# An antibody Fv against archaeal SRP19

The target is an archaeal signal recognition particle 19 kDa protein (SRP19), an RNA-binding component of the machinery that directs proteins to membranes.

Target sequence: MIPKSEGKVVVWPVYFDSRLPRSLGRKVPKSLAVENPRADEIAEVARELGLEPEIVRGKHYPSVWWEEYGGYVLVKKVAGKYQLLKLIAEKLVEKRRRSRE

Starting antibody Fv: VH: QVQLQQSGAELVRPGTSVKVSCKASGYTFTFFNIQWIKQRPGQGLEWIGVIFLIDDDSDYNANFKGKATLTADKSSSIVYMQLSSLTSDDSAVYFCARISPASPFSLGYWGQGTTLTVSS VL: DVVMTQTPLSLPVSLGDQASISCSSSQSLLDSNGDNILHWYLQKPGQSPKLLIYKASNLDSGVPDRFSGSGSGTYFTLKISRVEAEDLGVYFCSQSLEDPLTFGGGTKLEIK

Computed backbone of the complex, before any changes:
């Protein structure tokens, strides 16, 4: 059970994993997803967006418990959850594209 | 130990709605998504959608958008599937199912099925 | 949607026979890690489906080793080395690489 944090949204790296169908936890379209996302890079993106991220390490998303993503990220709830996920996803895809260059 | 117990058979009239339940036990309810599968007699299996209990979200097969609605009561560990505007094409056995972590990507746990008969 | 096609639709056998069931997909089921996201289920009369094989070739816990799965990409095979009475029923292949999850039409394994 993930404890509910006042004013915060739980962001699991699995939400952005292009390797998985939505039925296993991906929350964004594959075009806004990356392979094997990491909690640390999600936190970096969230920080750049001013979302005041906090990483909670040692946690696994249950439907894909075997995947090691480095935990989950708590972000400031400044919008609805999907809008926050879309903003994070767009920045994450951009970050990955630059890193490949 | 992991058990998905579904509600009993339903006999309903066309044009009405029905709500089928799936009670989960033997694990922490919010840790796993619950998926729903339709099986018409003599036909294959059709995926309806998934409810993400940890996230309070659902996703649907395009063929079932507007037909099926997935909800949950976390305090009782029950998932509900409501089917609306019923027709004879909705007559089927409906299963709830969950992945097994030991068998990644696959549906390792299934409810016993709920038979829905839509009759005029 | 990924279309799954099974053959044969009906497979009559005698107990002790070897059985082979084929499943093909309209697109590759190979994921970026090199895994084939293809599963096999058995549904006995009056029961819900039961997982037999996941990711093409891995036996689920408790499944006898007379069952085996093989194949890659778009073509997959389930084999039973010696059919027993408890193996009778309808076999479904399924993919979970892409949404919506899709299933083959089923193969009924039955006594001659």
């Amino acid at each position: 059970m993930i404890p509910k944090s006042e004013g915060k949204v739980v962001v699991w790296p699995v939400y952005f994993d292009s390797r998985l169908p939505r039925s296993l936890g991906r929350k964004v379209p594959k075009s806004l997803a990356v392979e094997n996302p990491r909690a640390d890079e999600i936190a970096e993106v969230a920080r750049e967006l001013g979302l005041e991220p906090e990483i909670v390490r040692g946690k696994h998303y249950p439907s894909v418990w075997w995947e090691e993503y480095g935990g989950y990220v708590l972000v400031k709830k400044v919008a609805g959850k999907y809008q926050l996920l879309k903003l994070i996803a767009e920045k994450l895809v951009e970050k990955r594209r630059r890193s490949r260059e | 130990q992991v058990q998905l117990q579904q509600s009993g058979a339903e006999l309903v009239r066309p044009g009405t709605s029905v709500k089928v339940s799936c009670k989960a036990s033997g694990y922490t309810f919010t840790f796993f998504n619950i998926q729903w599968i339709k099986q018409r007699p003599g036909q294959g299996l059709e995926w309806i959608g998934v409810i993400f209990l940890i996230d309070d979200d659902s996703d649907y097969n395009a063929n079932f958008k507007g037909k099926a609605t997935l909800t949950a009561d976390k305090s009782s560990s029950i998932v509900y599937m409501q089917l609306s505007s019923l027709t004879s094409d909705d007559s089927a056995v409906y299963f709830c199912a969950r992945i097994s972590p030991a068998s990644p990507f696959s549906l390792g746990y299934w409810g016993q099925g709920t038979t829905l008969t839509v009759s005029s | 949607d990924v279309v799954m096609t099974q053959t044969p639709l009906s497979l009559p056998v005698s107990l002790g026979d070897q059985a082979s069931i084929s499943c093909s997909s309209s697109q590759s089921l190979l994921d970026s890690n090199g895994d084939n996201i293809l599963h096999w289920y058995l549904q006995k009369p009056g029961q819900s489906p039961k997982l037999l094989i996941y990711k093409a070739s891995n036996l689920d816990s408790g499944v006898p080793d007379r069952f085996s799965g093989s194949g890659s990409g778009t073509y997959f095979t389930l084999k039973i080395s010696r059919v027993e009475a408890e193996d009778l029923g309808v076999y479904f292949c399924s993919q979970s690489l892409e949404d919506p999850l899709t299933f083959g039409g089923g193969t009924k394994l039955e006594i001659k």

The site combines a basic stretch from Arg19 to Lys30 with an aromatic patch that includes Trp12, Tyr15, Tyr61, Trp65 and Trp66. Binder residues are marked VH or VL, and all others belong to the target. Numbering runs sequentially along each chain and follows no antibody scheme.

All structures and binding effects here are computed, and none has been tested by experiment. Each mutant is made from, and compared with, the best design so far, called the incumbent.

## CDR-H2 and its neighbours

Problem: Is VH Asp55Phe/VL Leu101Tyr a gain, a loss or neutral for binding?

Solution: A large predicted loss, so the starting design remains the incumbent. VH Asp55 hydrogen-bonds to Tyr15 and Tyr61 and forms a salt bridge with Lys27, while VL Leu101 only grazes Ser23. The mutant cannot be placed reliably on the target. Phenylalanine can make none of the aspartate's polar bonds, a likely cause, though the added tyrosine may also contribute.

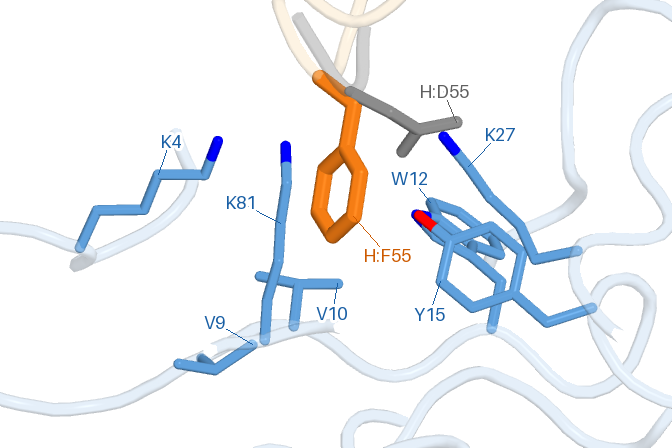
VH Asp55Phe near Tyr15 and Lys27, with the old side chain gray, the new one orange and target residues blue. The close-ups each come from a single predicted structure, whose polar contacts are dashed; the text counts only contacts that most of the models share.

Problem: After VH Val50Tyr/Phe52Tyr, does the binder attach better?

Solution: No, it is predicted to attach less well, and both changes are dropped. VH Val50 rests against Ser23, and VH Phe52 lies over Arg22, Ser23 and Gly25. With two tyrosines, no dependable binding arrangement emerges. This close-fitting spot may lack room for the added bulk.

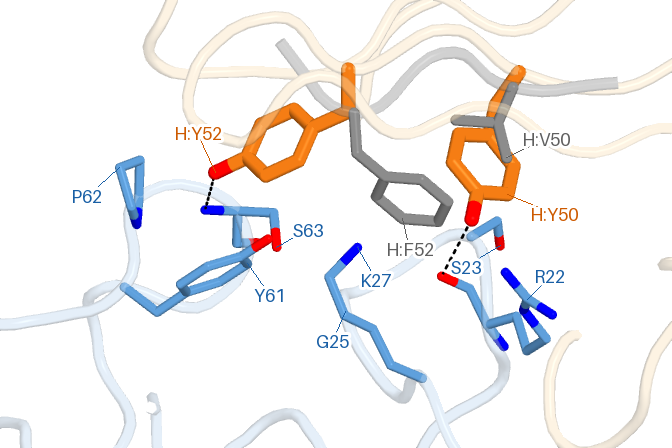
VH Val50Tyr/Phe52Tyr beside Arg22, Ser23 and Gly25.

Problem: A colleague thinks VH Phe52Trp/VL Glu98Tyr binds more poorly than the incumbent. Is that so?

Solution: Yes, the prediction agrees, and the incumbent stands. A larger ring replaces the one covering Ser23 and Gly25, and tyrosine removes the charge that pairs VL Glu98 with Lys30. The mutant's position on the target is uncertain, so crowding and the missing salt bridge are both plausible causes.

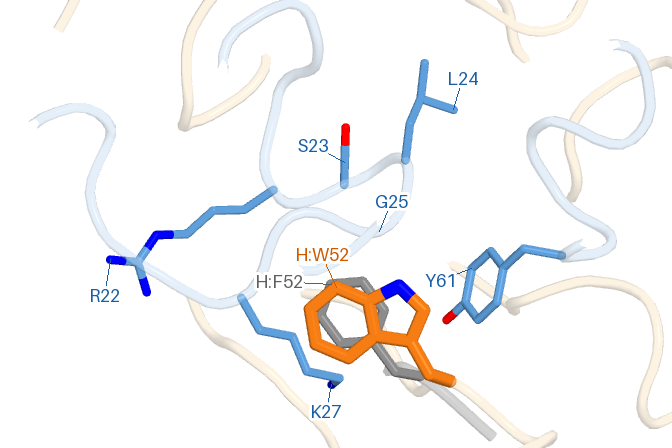
VH Phe52Trp near Arg22, Ser23 and Gly25.

## The heavy-chain loops and the surfaces they meet

Problem: Up, down or flat: how does VH Phe31Ser/Ile54Leu affect binding?

Solution: Up, by prediction, and this mutant becomes the incumbent. VH Phe31 lies against Met1, whereas the small serine meets Pro62. VH Ile54 touches Ile2, Tyr61 and Pro62, while leucine packs against Trp12 and Tyr61. Contact thus moves from the target's N-terminus toward its aromatic patch, perhaps a firmer surface, though neither change is tested alone.

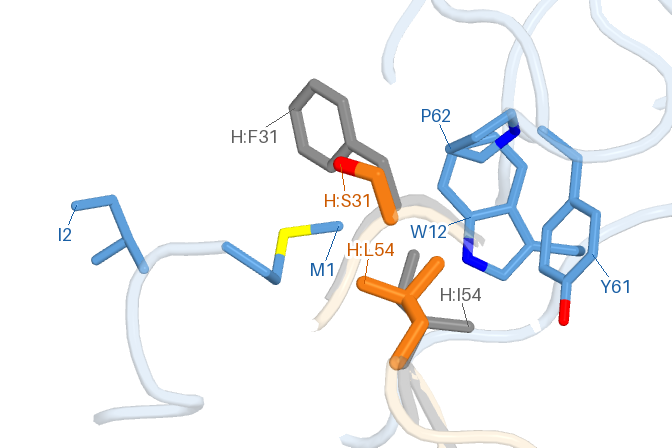
VH Phe31Ser/Ile54Leu among Met1, Ile2, Trp12, Tyr61 and Pro62.

Problem: Would VH Phe105Trp/Leu107Phe hurt the binder's grip?

Solution: No, it is expected to improve it, and both changes are carried forward. VH Phe105 contacts Leu20, Leu24 and Trp66. Tryptophan keeps both leucines and trades Trp66 for Pro21, and VL Ser32 now reaches Arg19. The broader ring plausibly suits this nonpolar surface. Neither residue at VH 107 touches the target consistently, but an indirect effect on the loop remains possible.

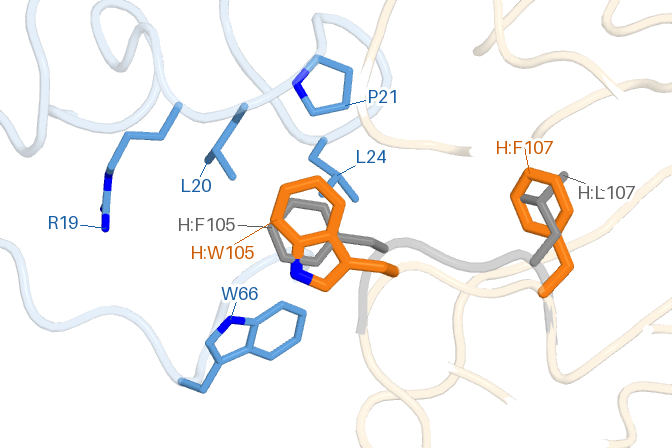
VH Phe105Trp/Leu107Phe with Leu20, Pro21, Leu24 and Trp66.

Problem: Does VH Phe52Asn/Leu54Phe count as a gain, a loss or neutral?

Solution: A large loss in modelled binding, so neither change is kept. Asparagine at VH 52 hydrogen-bonds to Tyr61 but gives up the ring's packing on Ser23 and Gly25. Phenylalanine at VH 54 keeps the leucine's partners, now Trp12, Tyr61 and Pro62, and adds Ile2. VL Ser32 leaves Arg19. The new contacts apparently cannot make up for those surrendered.

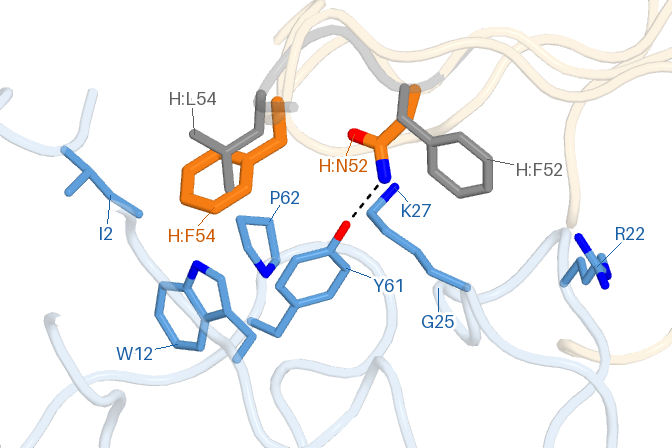
VH Phe52Asn/Leu54Phe near Ile2, Trp12, Gly25, Tyr61 and Pro62.

Problem: Does the binder hold on better after VH Phe32Trp/Leu54Glu?

Solution: No, its computed hold is weaker, and the incumbent stays. VH Phe32 only brushes Pro62, whereas tryptophan packs against Pro62, Ser63 and Trp65. VH Asn33 also gains a hydrogen bond to Ser63, and VH Asp56 a salt bridge with Lys4. Glutamate at VH 54, however, touches only Ile2. Losing nonpolar packing on Trp12, Tyr61 and Pro62 there probably outweighs the gains.

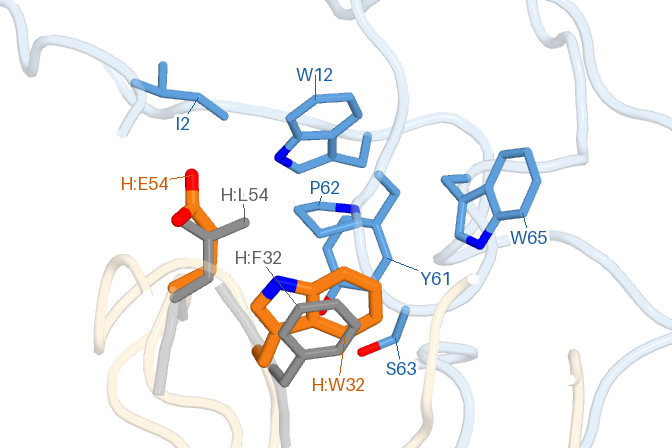
VH Phe32Trp/Leu54Glu with Ile2, Trp12, Tyr61, Pro62, Ser63 and Trp65.

Problem: Is my colleague justified in expecting poorer binding from VH Leu54Ala/VL Ser96Thr?

Solution: Yes, poorer binding is predicted, and the mutant is set aside. Alanine makes no lasting contact, seemingly too short to reach the aromatic patch. VH Asp55 also loses Tyr61, and VH Phe52 loses Ser23. Threonine at VL 96 skims Pro21 just as serine does. New contacts from VH Gln35 to the Ser23 backbone, and from VL Leu101 to Pro21 and Ser23, do not appear to compensate.

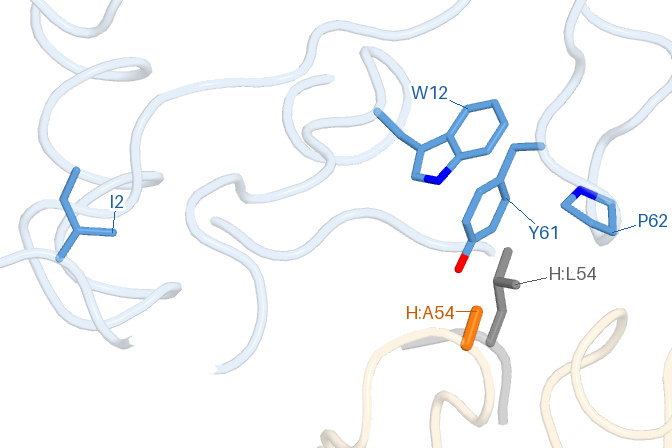
VH Leu54Ala facing Trp12, Tyr61 and Pro62.

Problem: Does binding go up, go down or stay flat with VH Pro101Leu/Pro104Ala?

Solution: Sharply down in the prediction, so both prolines stay. VH Pro101 packs against Trp65 and VH Pro104 against Trp66, and the mutant has no trustworthy placement. Proline rings stack well on tryptophan and also restrain the backbone, so the changes may cost both packing and the shape of CDR-H3.

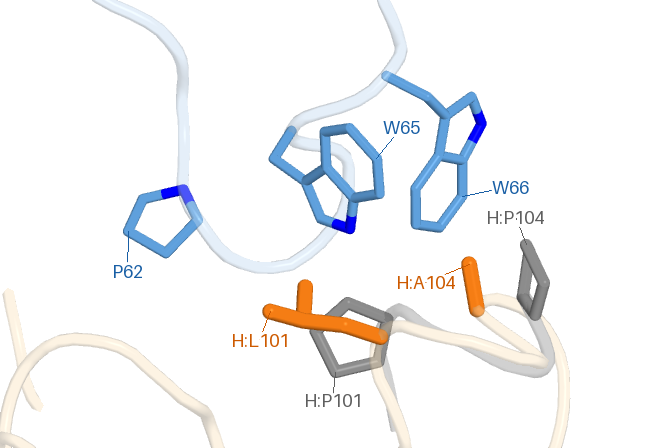
VH Pro101Leu/Pro104Ala near Trp65 and Trp66, overlaid on the incumbent's pose.

## Around the basic stretch and its edges

Problem: Would VH Phe52Met/VL Asp99Tyr weaken the grip?

Solution: Yes, it is expected to weaken it greatly, and the incumbent is unchanged. VL Asp99 packs against Pro21 and Arg22, hydrogen-bonds to the Arg22 backbone and forms a salt bridge with Arg26. Tyrosine removes that charge, while methionine replaces the flat ring over Ser23 and Gly25 with a flexible chain. No convincing complex results, and either change could be responsible.

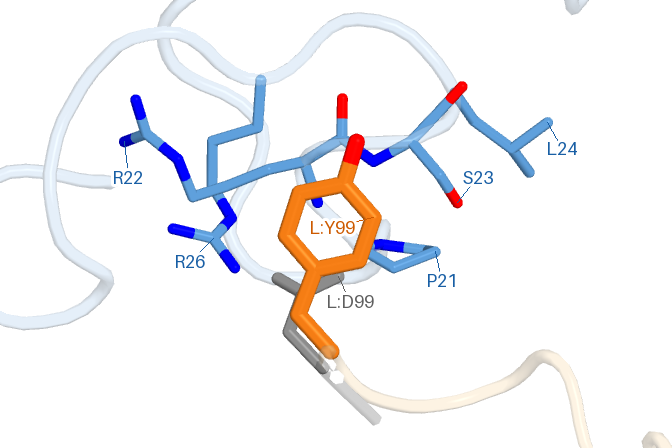
VL Asp99Tyr near Pro21, Arg22 and Arg26, overlaid on the incumbent's pose.

Problem: Gain, loss or neutral: which describes VH Leu54Ile/Asp59Gly?

Solution: A predicted loss, and it is not adopted. Isoleucine keeps Tyr61 and Pro62 but misses Trp12. Glycine gives up the packing and salt bridge of VH Asp59 with Arg22. VL Asp99 gains a hydrogen bond to the Ser23 backbone but loses its salt bridge with Arg26, and VH Asp55 no longer packs on Lys27. Poorer pairing with the basic residues probably contributes, alongside the reduced aromatic contact.

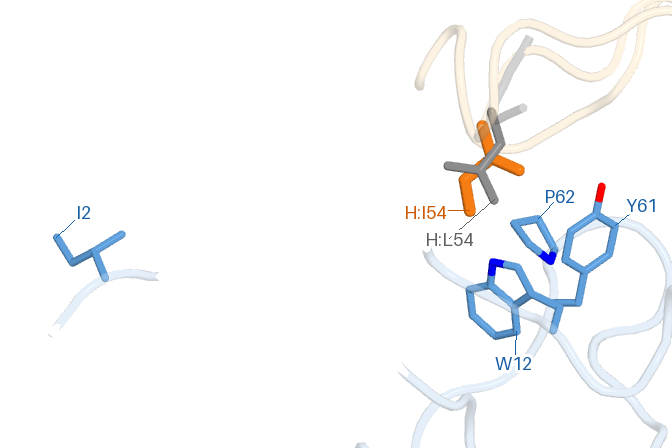
VH Leu54Ile beside Trp12, Tyr61 and Pro62.

Problem: Does VH Gln35Tyr/VL Asp31His attach better than the incumbent?

Solution: Yes, it is predicted to attach better, and it becomes the incumbent. VH Gln35 hardly reaches Ser23, but the longer tyrosine packs against it and hydrogen-bonds to its backbone. VL Asp31 has no stable contact, and histidine engages Arg19 in the same two ways.

VH Trp47 also meets Ser23, VH Asn33 bonds to Ser63 and VH Trp105 reaches Trp66, while VH Asp59 loses packing on Arg22 and VL Ser32 on Arg19. Both new rings plausibly help by anchoring the target's backbone.

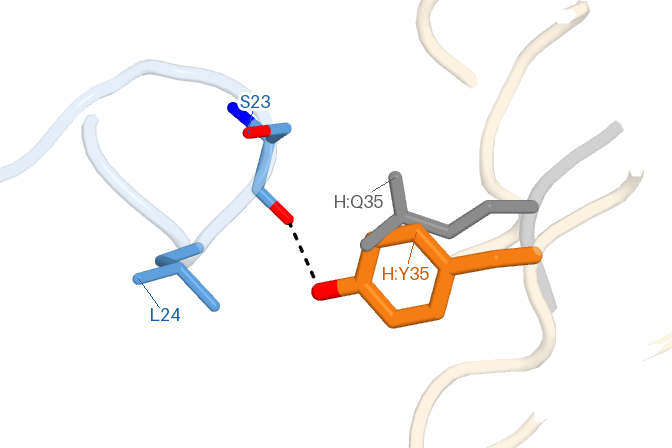
VH Gln35Tyr next to Ser23 and Leu24.

Problem: My colleague suspects that VL Asn33Ser/Leu101Asp binds more poorly. Do you agree?

Solution: No, it is computed to bind more strongly and takes over as the incumbent. Neither residue at VL 33 contacts the target consistently, and aspartate at VL 101 only brushes Ser23, where leucine packs. VH Asp59 regains packing on Arg22, but VH Val50 loses Ser23, VH Ile99 loses Trp66, and VL Asp99 loses a hydrogen bond to Ser23. These contacts do not explain the gain, though extra negative charge may suit the basic surface.

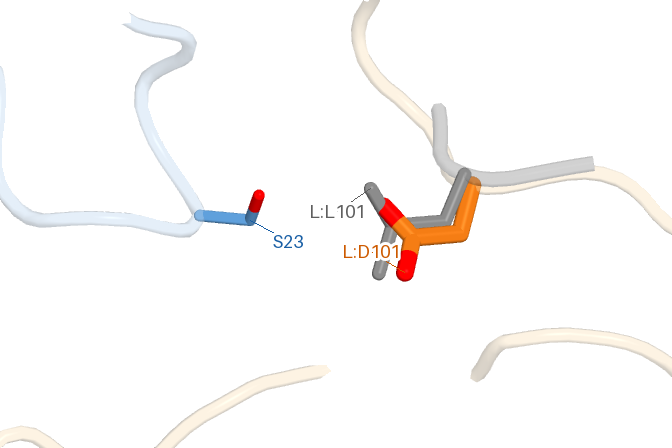
VL Leu101Asp next to Ser23.

Problem: Is binding up, down or flat after VH Tyr35Asp/Asp56Glu?

Solution: Far down, as modelled, so the incumbent holds. Aspartate is probably too short to reproduce the packing and backbone hydrogen bond of VH Tyr35 at Ser23, and may leave a charge buried. VH Asp56 makes only glancing contact with Lys4, so its conservative change seems the lesser suspect. The mutant finds no reliable orientation to confirm this.

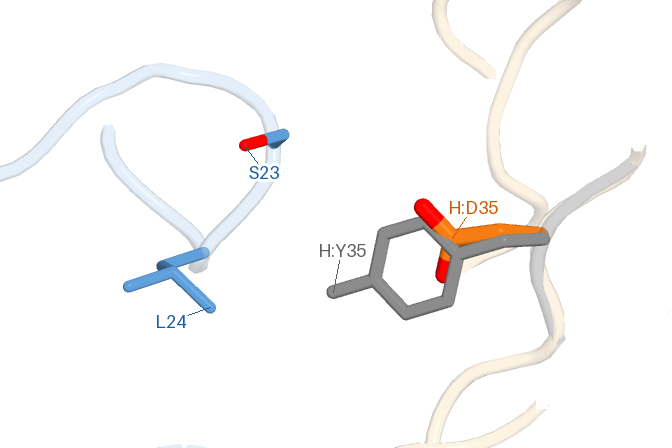
VH Tyr35Asp near Ser23 and Leu24, overlaid on the incumbent's pose.

Problem: Would the grip suffer from VH Leu54Met/Asp57Lys?

Solution: Yes, it is predicted to suffer badly, and both changes are discarded. Methionine keeps Trp12, Tyr61 and Pro62 and adds Ile2. Lysine at VH 57 replaces a salt bridge to Lys27 with a like charge that scarcely touches it, and VH Asp59 loses packing on Arg22. The charge reversal is the likelier cause.

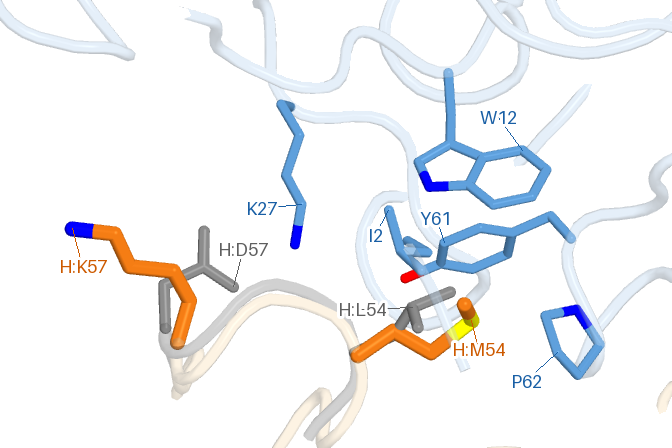
VH Leu54Met/Asp57Lys with Ile2, Trp12, Lys27, Tyr61 and Pro62.

## The whole interface

The best design carries VH Phe31Ser/Gln35Tyr/Ile54Leu/Phe105Trp/Leu107Phe and VL Asp31His/Asn33Ser/Leu101Asp. It is predicted to bind far better than the starting design, with a confidently modelled interface.

Its sequence: VH: QVQLQQSGAELVRPGTSVKVSCKASGYTFTSFNIYWIKQRPGQGLEWIGVIFLLDDDSDYNANFKGKATLTADKSSSIVYMQLSSLTSDDSAVYFCARISPASPWSFGYWGQGTTLTVSS VL: DVVMTQTPLSLPVSLGDQASISCSSSQSLLHSSGDNILHWYLQKPGQSPKLLIYKASNLDSGVPDRFSGSGSGTYFTLKISRVEAEDLGVYFCSQSLEDPDTFGGGTKLEIK

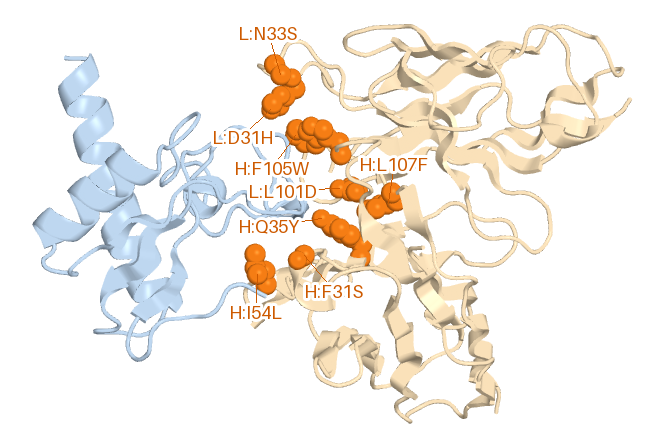
The whole complex, with the target pale blue, the binder pale orange and side chains that differ from the start as orange spheres.

Because the changes come in pairs, individual preferences are inferences. The predictions favor acids facing the basic residues: VH Asp55 and VH Asp57 at Lys27, VH Asp59 at Arg22, VL Asp99 at Arg26 and VL Glu98 at Lys30. They also favor rings that both pack and bond to the backbone, with VH Tyr35 at Ser23 and VL His31 at Arg19.

For packing, they favor VH Phe52 over Ser23 and Gly25, VH Leu54 against Trp12, Tyr61 and Pro62, and a small VH Ser31 beside Pro62. In CDR-H3, VH Pro101 and VH Pro104 suit Trp65 and Trp66, and the broad VH Trp105 covers Leu20, Pro21, Leu24 and Trp66.

The predictions argue against removing or reversing those acidic charges, replacing VH Phe52 or the two prolines, shrinking or charging VH 54, and putting a short acid at VH 35.